Q: A tryptophan near the end of the target's chain lies in the site this nanobody covers. The target is ammonia monooxygenase from Bacteroidota, possibly a single domain of it.

Target: MTKFHEIKEGVFVFHCPGCNEIHIVDSRWTFNENVNTPTISPSLLVRYRHPKGHSNKNPAPLGYSGEYVEEVCHSFIKDGAIQFLPDCTHKMAGTTVDIPDFETLHPDWKDL

Starting nanobody: EVQLVESGGGLVQAGGSLRLSCVASGIDISDKLMAWYRQPPGNERDWVATIIDDKTAYADSVKGRFTVSRDNAKNTLYLQMNSLEPEDTATYYCWDIENHIWGQGTLVTVSS

How do they meet?

A: Every structure here is computed, and every verdict on binding rests on a prediction rather than a measurement. Numbering runs sequentially along each chain, not by an antibody scheme. That tryptophan, the target's Trp109, forms a nonpolar surface with Ile7, Ile22 and Ile24. All three of the binder's CDR loops touch the site, as does its framework.

Q: The first step puts glycine in place of the binder's Asp31, tyrosine in place of Thr50, valine in place of Ile52 and arginine in place of Glu98. What happens?

A: The set is predicted to be severely damaging. Originally, Thr50 meets the target's Trp109 and Leu112, Ile52 its Ile7 and Lys8, and Glu98 forms a salt bridge with its Arg28. The variant cannot be placed reliably, and no single mutation can be blamed.

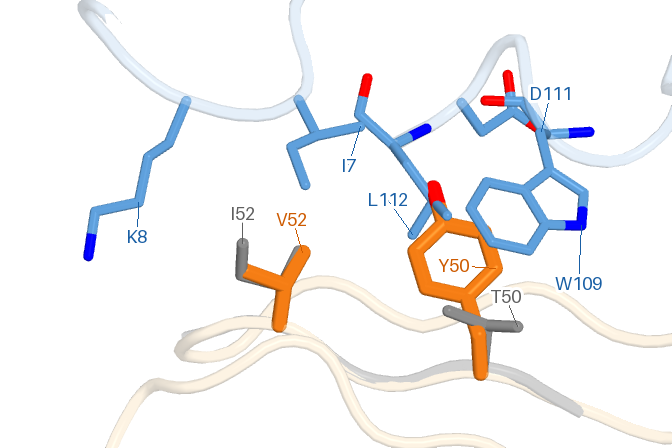
Tyrosine in place of Thr50 and valine in place of Ile52, overlaid on the earlier pose, with old side chains gray, new ones orange, and target residues including Ile7 and Trp109 blue. In every panel, a dashed line is a polar contact in that particular model; a bond that most other predictions lack is treated as absent in the text.

Q: What about valine in place of Leu33, in CDR1?

A: It underperforms the start in silico. Leucine reaches the target's Ile7, Ile24 and Trp109; valine, apparently too short, keeps only Ile7.

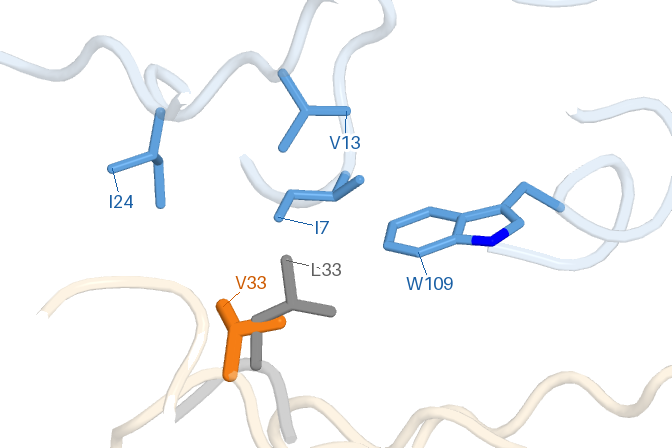
Valine in place of Leu33, with target Ile7, Ile24 and Trp109.

Q: And phenylalanine in place of Leu33?

A: That is predicted to be strongly deleterious. The ring adds the target's Lys8 and Val11 but loses Trp109, suggesting that fit matters more than bulk.

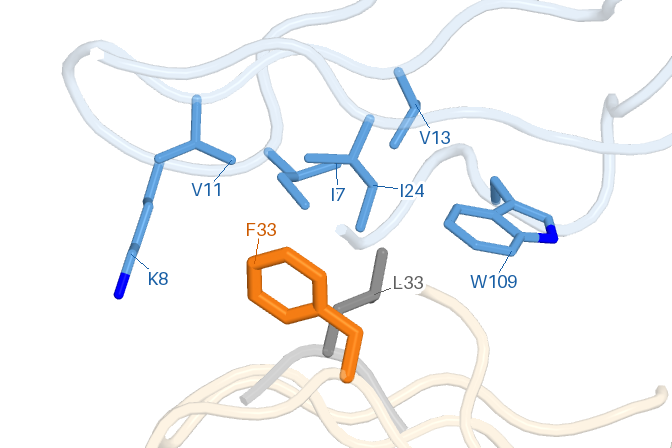
Phenylalanine in place of Leu33, with target Ile7, Val11 and Trp109.

Q: Isoleucine in place of Lys55, in CDR2?

A: The mutation is predicted to be deleterious. Contact shifts from the target's Leu112 to its Lys8. Lysine's long, flexible chain may lie against Leu112 more easily than a branched one.

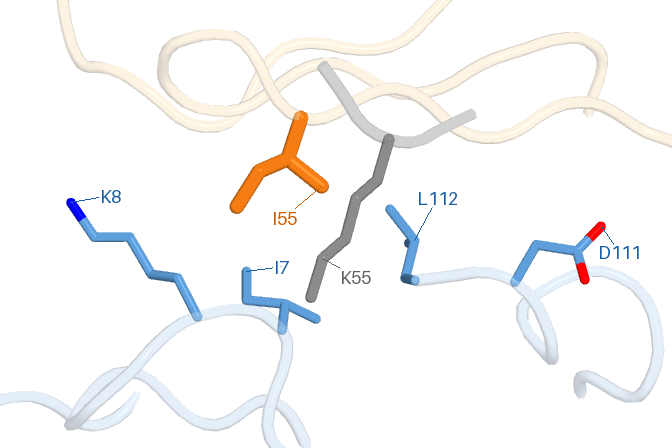
Isoleucine in place of Lys55, with target Lys8 and Leu112.

Q: How does lysine fare in place of Asp31?

A: It is predicted to be neutral, and is not kept. Either CDR1 side chain only grazes the target's Lys8, which may be why reversing the charge matters little.

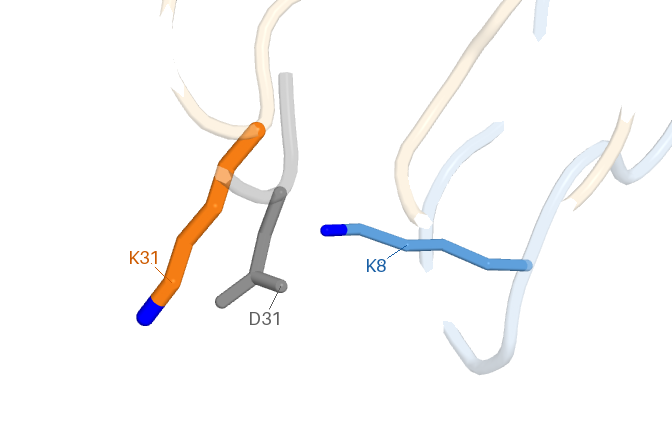
Lysine in place of Asp31, with target Lys8.

Q: Arginine in place of Ile52?

A: This underperforms badly in silico. The CDR2 isoleucine rests against the target's Ile7 and Lys8. A long cation plausibly suits neither neighbour, though the variant's placement is too uncertain to tell.

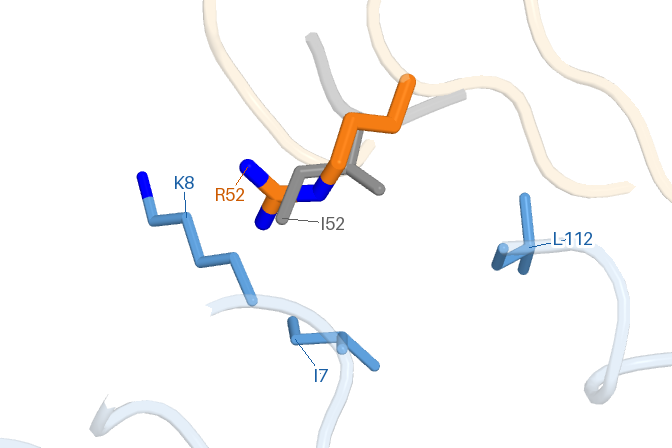
Arginine in place of Ile52, with target Ile7 and Lys8.

Q: Serine in place of Leu33, with tryptophan in place of His100 in CDR3?

A: The pair is predicted to be damaging. Serine gives up leucine's nonpolar packing. Tryptophan spreads over the target's Glu21, Ile22, His23 and Tyr48 but loses histidine's hydrogen bond to His23. Either could be responsible.

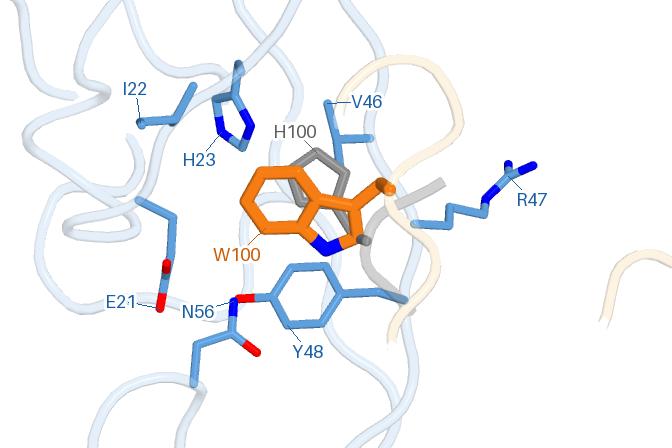
Tryptophan in place of His100, with target His23 and Tyr48.

Q: What of asparagine in place of Leu33, valine in place of Ile52, isoleucine in place of Asp53 and arginine in place of Lys55?

A: Together they are predicted to be highly deleterious, and no dependable complex emerges. Likely costs include poorer packing around the target's Ile7 and removal of the acid that pairs with its Lys8.

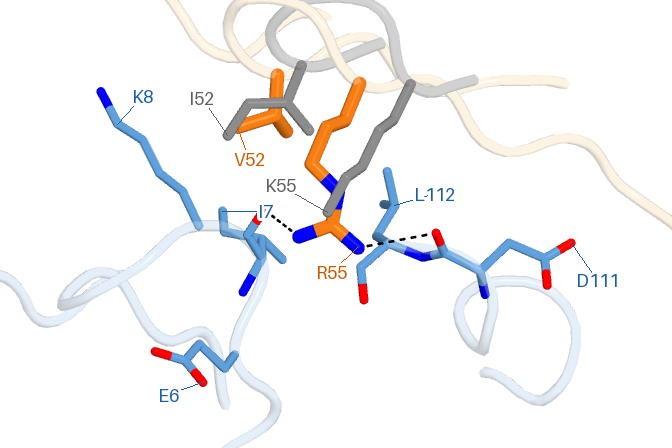
Arginine in place of Lys55 and valine in place of Ile52, with target Ile7, Lys8 and Leu112.

Q: Lysine in place of Tyr58?

A: It is predicted to be tolerated, without gain. Both side chains at this CDR2 position merely brush the target's Asp108.

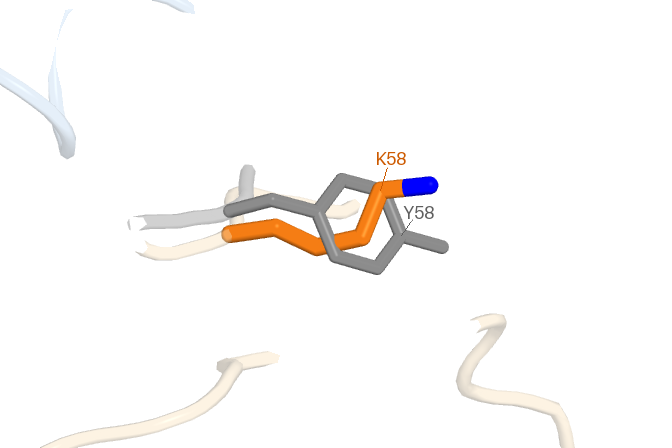
Lysine in place of Tyr58, with no target residue near enough to draw.

Q: Serine in place of Ala57, plus leucine in place of Ile97?

A: This step underperforms in silico. Serine, in CDR2, keeps the target's Leu112 and adds a hydrogen bond to its Asp108 backbone. Leucine, in CDR3, still meets its Ile22, Ile24 and Trp109. These contacts do not explain the decline.

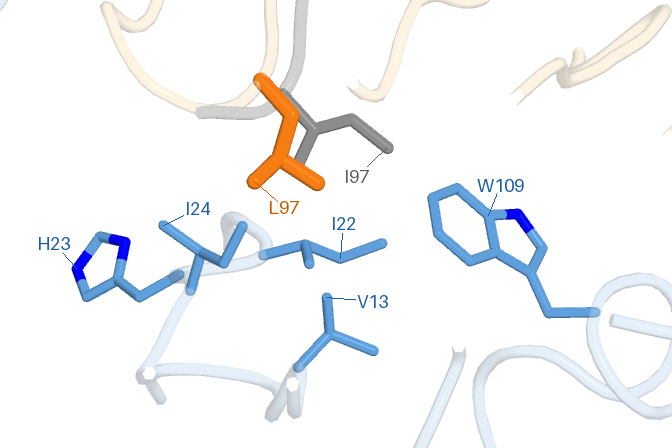
Leucine in place of Ile97, with target Ile22, Ile24 and Trp109.

Q: Tyrosine in place of Lys55?

A: It is predicted to be very damaging, so the start remains the best design so far. A rigid ring may not fit where lysine meets the target's Leu112, but the variant has no trustworthy placement.

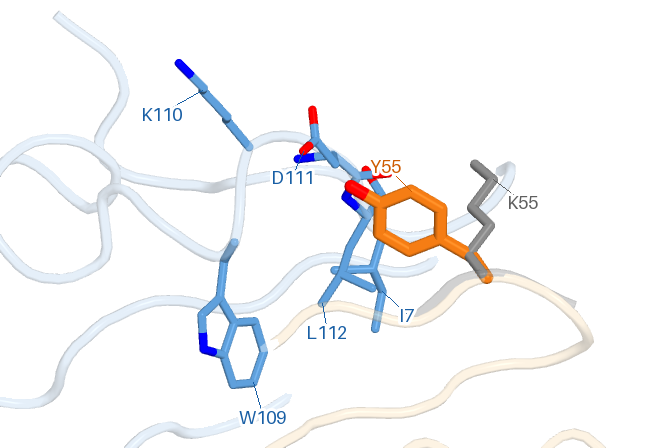
Tyrosine in place of Lys55, overlaid on the earlier pose, with target Ile7 and Leu112.

Q: Histidine in place of Lys32, with tyrosine in place of His100?

A: The pair is predicted to be beneficial, and both carry forward. Position 32, in CDR1, has no lasting target contact either way. Tyrosine lies against the target's His23 and Val46, without the earlier hydrogen bond. Elsewhere, framework Arg45 gains a backbone hydrogen bond with the target's Lys57, and the binder's Glu98 loses its salt bridge. Neither mutation can take sole credit.

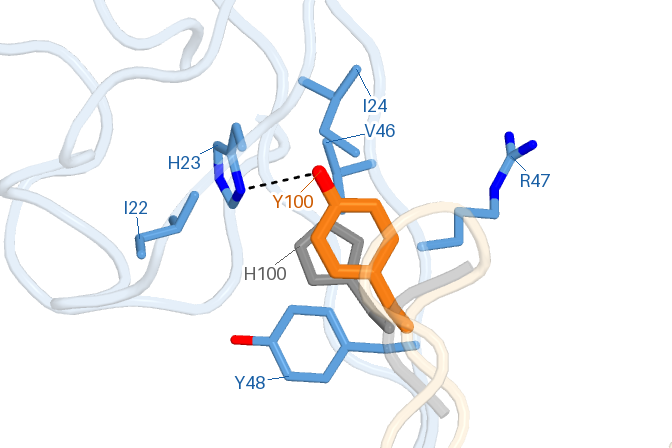
Tyrosine in place of His100, with target His23, Val46 and Tyr48.

Q: Next, asparagine in place of Asp31, arginine in place of Lys55, leucine in place of Tyr58 and phenylalanine in place of Tyr100?

A: Against the new best, the set is predicted to be neutral and is dropped. Positions 31 and 58 stay peripheral. Arginine touches the target's Leu112 and hydrogen-bonds to its Ile7 backbone, as lysine now does. Phenylalanine preserves aromatic packing on its His23 and Val46, adding Glu21 and Tyr48.

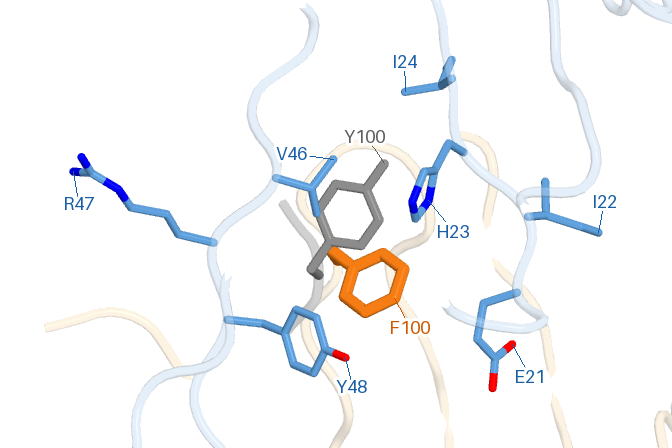
Phenylalanine in place of Tyr100, with target His23, Val46 and Tyr48.

Q: Glutamate in place of Asp31, lysine in place of Trp95, tryptophan in place of Ile97 and asparagine in place of Glu98?

A: This outperforms the best design so far in silico, and all four are kept. In CDR3, Lys95 forms a salt bridge with the target's Glu21, which the old tryptophan scarcely reaches. Trp97 keeps the target's Trp109 and trades its Ile24 for Glu21 and Ile22. Asn98 eases away from that Ile24, and Glu31 remains marginal. The new charge pair is a plausible contributor, but is not isolated.

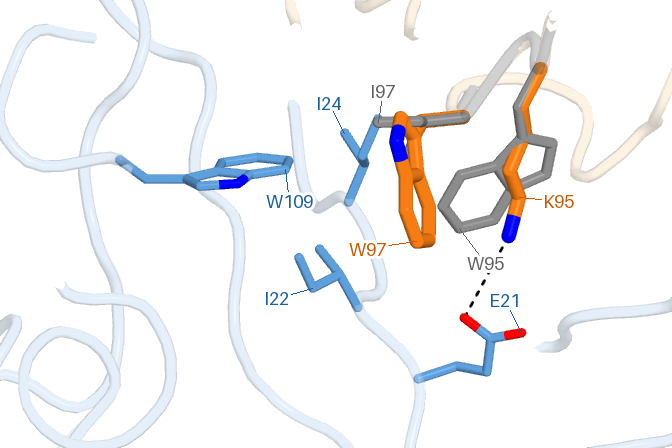
Tryptophan in place of Ile97 and lysine in place of Trp95, with target Glu21, Ile22 and Trp109.

Q: Histidine in place of that new Trp97?

A: It is predicted to be advantageous, and carries forward. The smaller ring retains the target's Ile22 and Trp109 but releases Glu21. The binder's Tyr100 now touches that glutamate, and its hydrogen bond moves from the target's Ile24 backbone to His23. Histidine may leave CDR3 more room to settle.

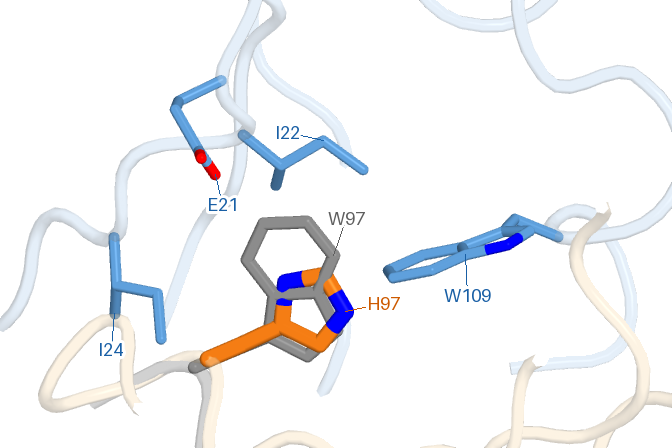
Histidine in place of Trp97, with target Glu21, Ile22 and Trp109.

Q: Tyrosine in place of Thr50, this time alone?

A: It is predicted to be neutral, so threonine stays. The ring keeps the target's Trp109 and exchanges Leu112 for Ile7. This hints that the first step's loss involves its other mutations, although the background now differs.

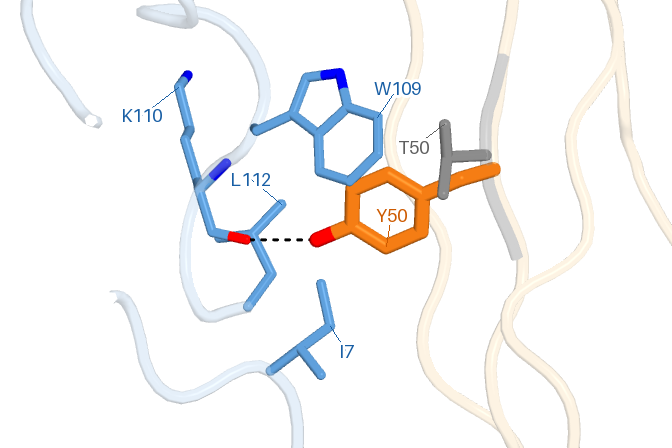
Tyrosine in place of Thr50, with target Ile7, Trp109 and Leu112.

Q: And arginine alone in place of Lys55?

A: The swap is predicted to be tolerated, with no gain, and lysine stays. Also long, flexible and positive, arginine preserves the target's Ile7 backbone bond and Leu112 contact while adding Lys8.

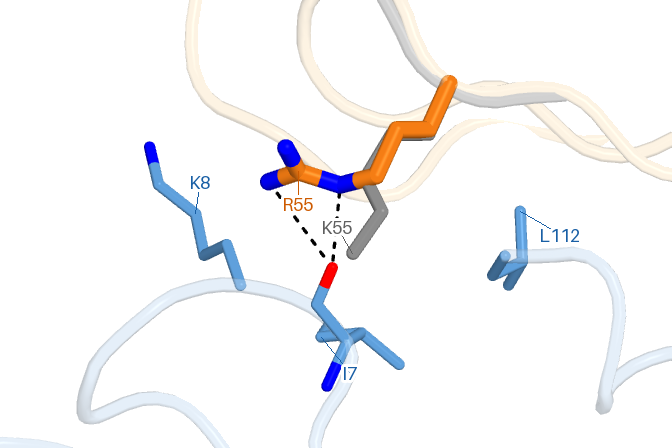
Arginine in place of Lys55, with target Ile7, Lys8 and Leu112.

Q: Phenylalanine in place of Leu33, arginine in place of Ala59, glutamine in place of Asn98 and aspartate in place of Tyr100?

A: The combination underperforms by a wide margin in silico. Aspartate keeps only the target's Val46, losing Glu21, His23 and Tyr48, and may repel that glutamate. Phenylalanine reaches the target's Trp109 here, but the binder's His97 no longer does. Contacts at positions 59 and 98 are unchanged, making 33 and 100 the likelier causes.

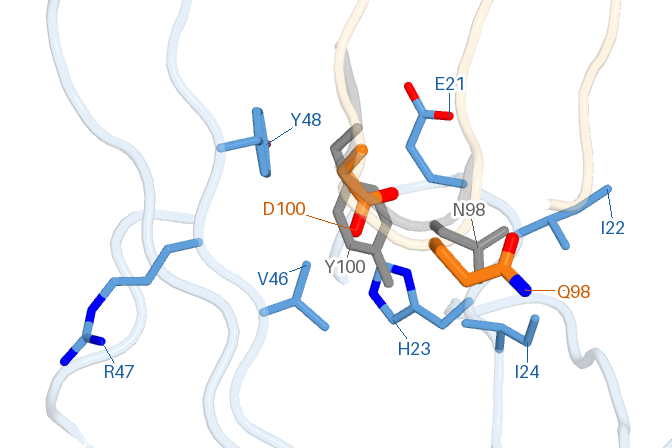
Aspartate in place of Tyr100 and glutamine in place of Asn98, with target Glu21, His23, Ile24 and Val46.

Q: Which design is best overall?

A: The one carrying Glu31, His32, Lys95, His97, Asn98 and Tyr100, which far outperforms the start in silico.

Its sequence: EVQLVESGGGLVQAGGSLRLSCVASGIDISEHLMAWYRQPPGNERDWVATIIDDKTAYADSVKGRFTVSRDNAKNTLYLQMNSLEPEDTATYYCKDHNNYIWGQGTLVTVSS

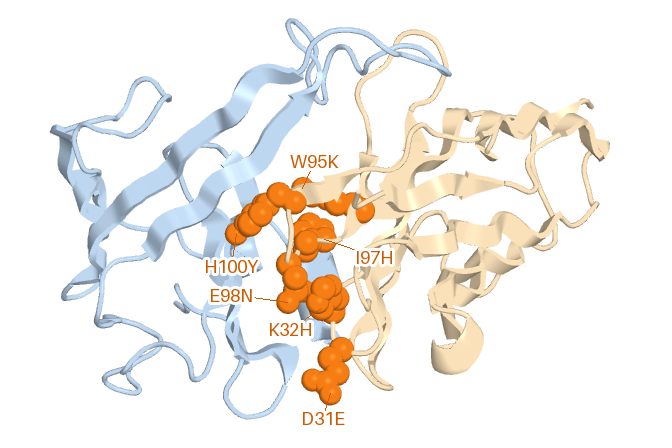
The final complex, with the target pale blue, the binder pale orange and side chains that differ from the start as orange spheres.

Q: What does this target want from a binder?

A: The predictions favor closely fitted cover for the target's Ile7, Ile22, Ile24 and Trp109: leucine at binder position 33, isoleucine at 52, and histidine over tryptophan at 97. Around that, they favor lysine or arginine at 55 and, on evidence from combined mutations, tyrosine or phenylalanine at 100 and lysine at 95 opposite the target's Glu21. The modelled interface also pairs the binder's Asp53 with the target's Lys8, while framework Arg45 and Trp47 meet the target's Asn56 and Trp109 respectively.

Binder positions 31, 50 and 58 appear permissive. The predictions argue against shrinking or enlarging Leu33, arginine at 52, isoleucine or tyrosine at 55, and probably a small acid at 100.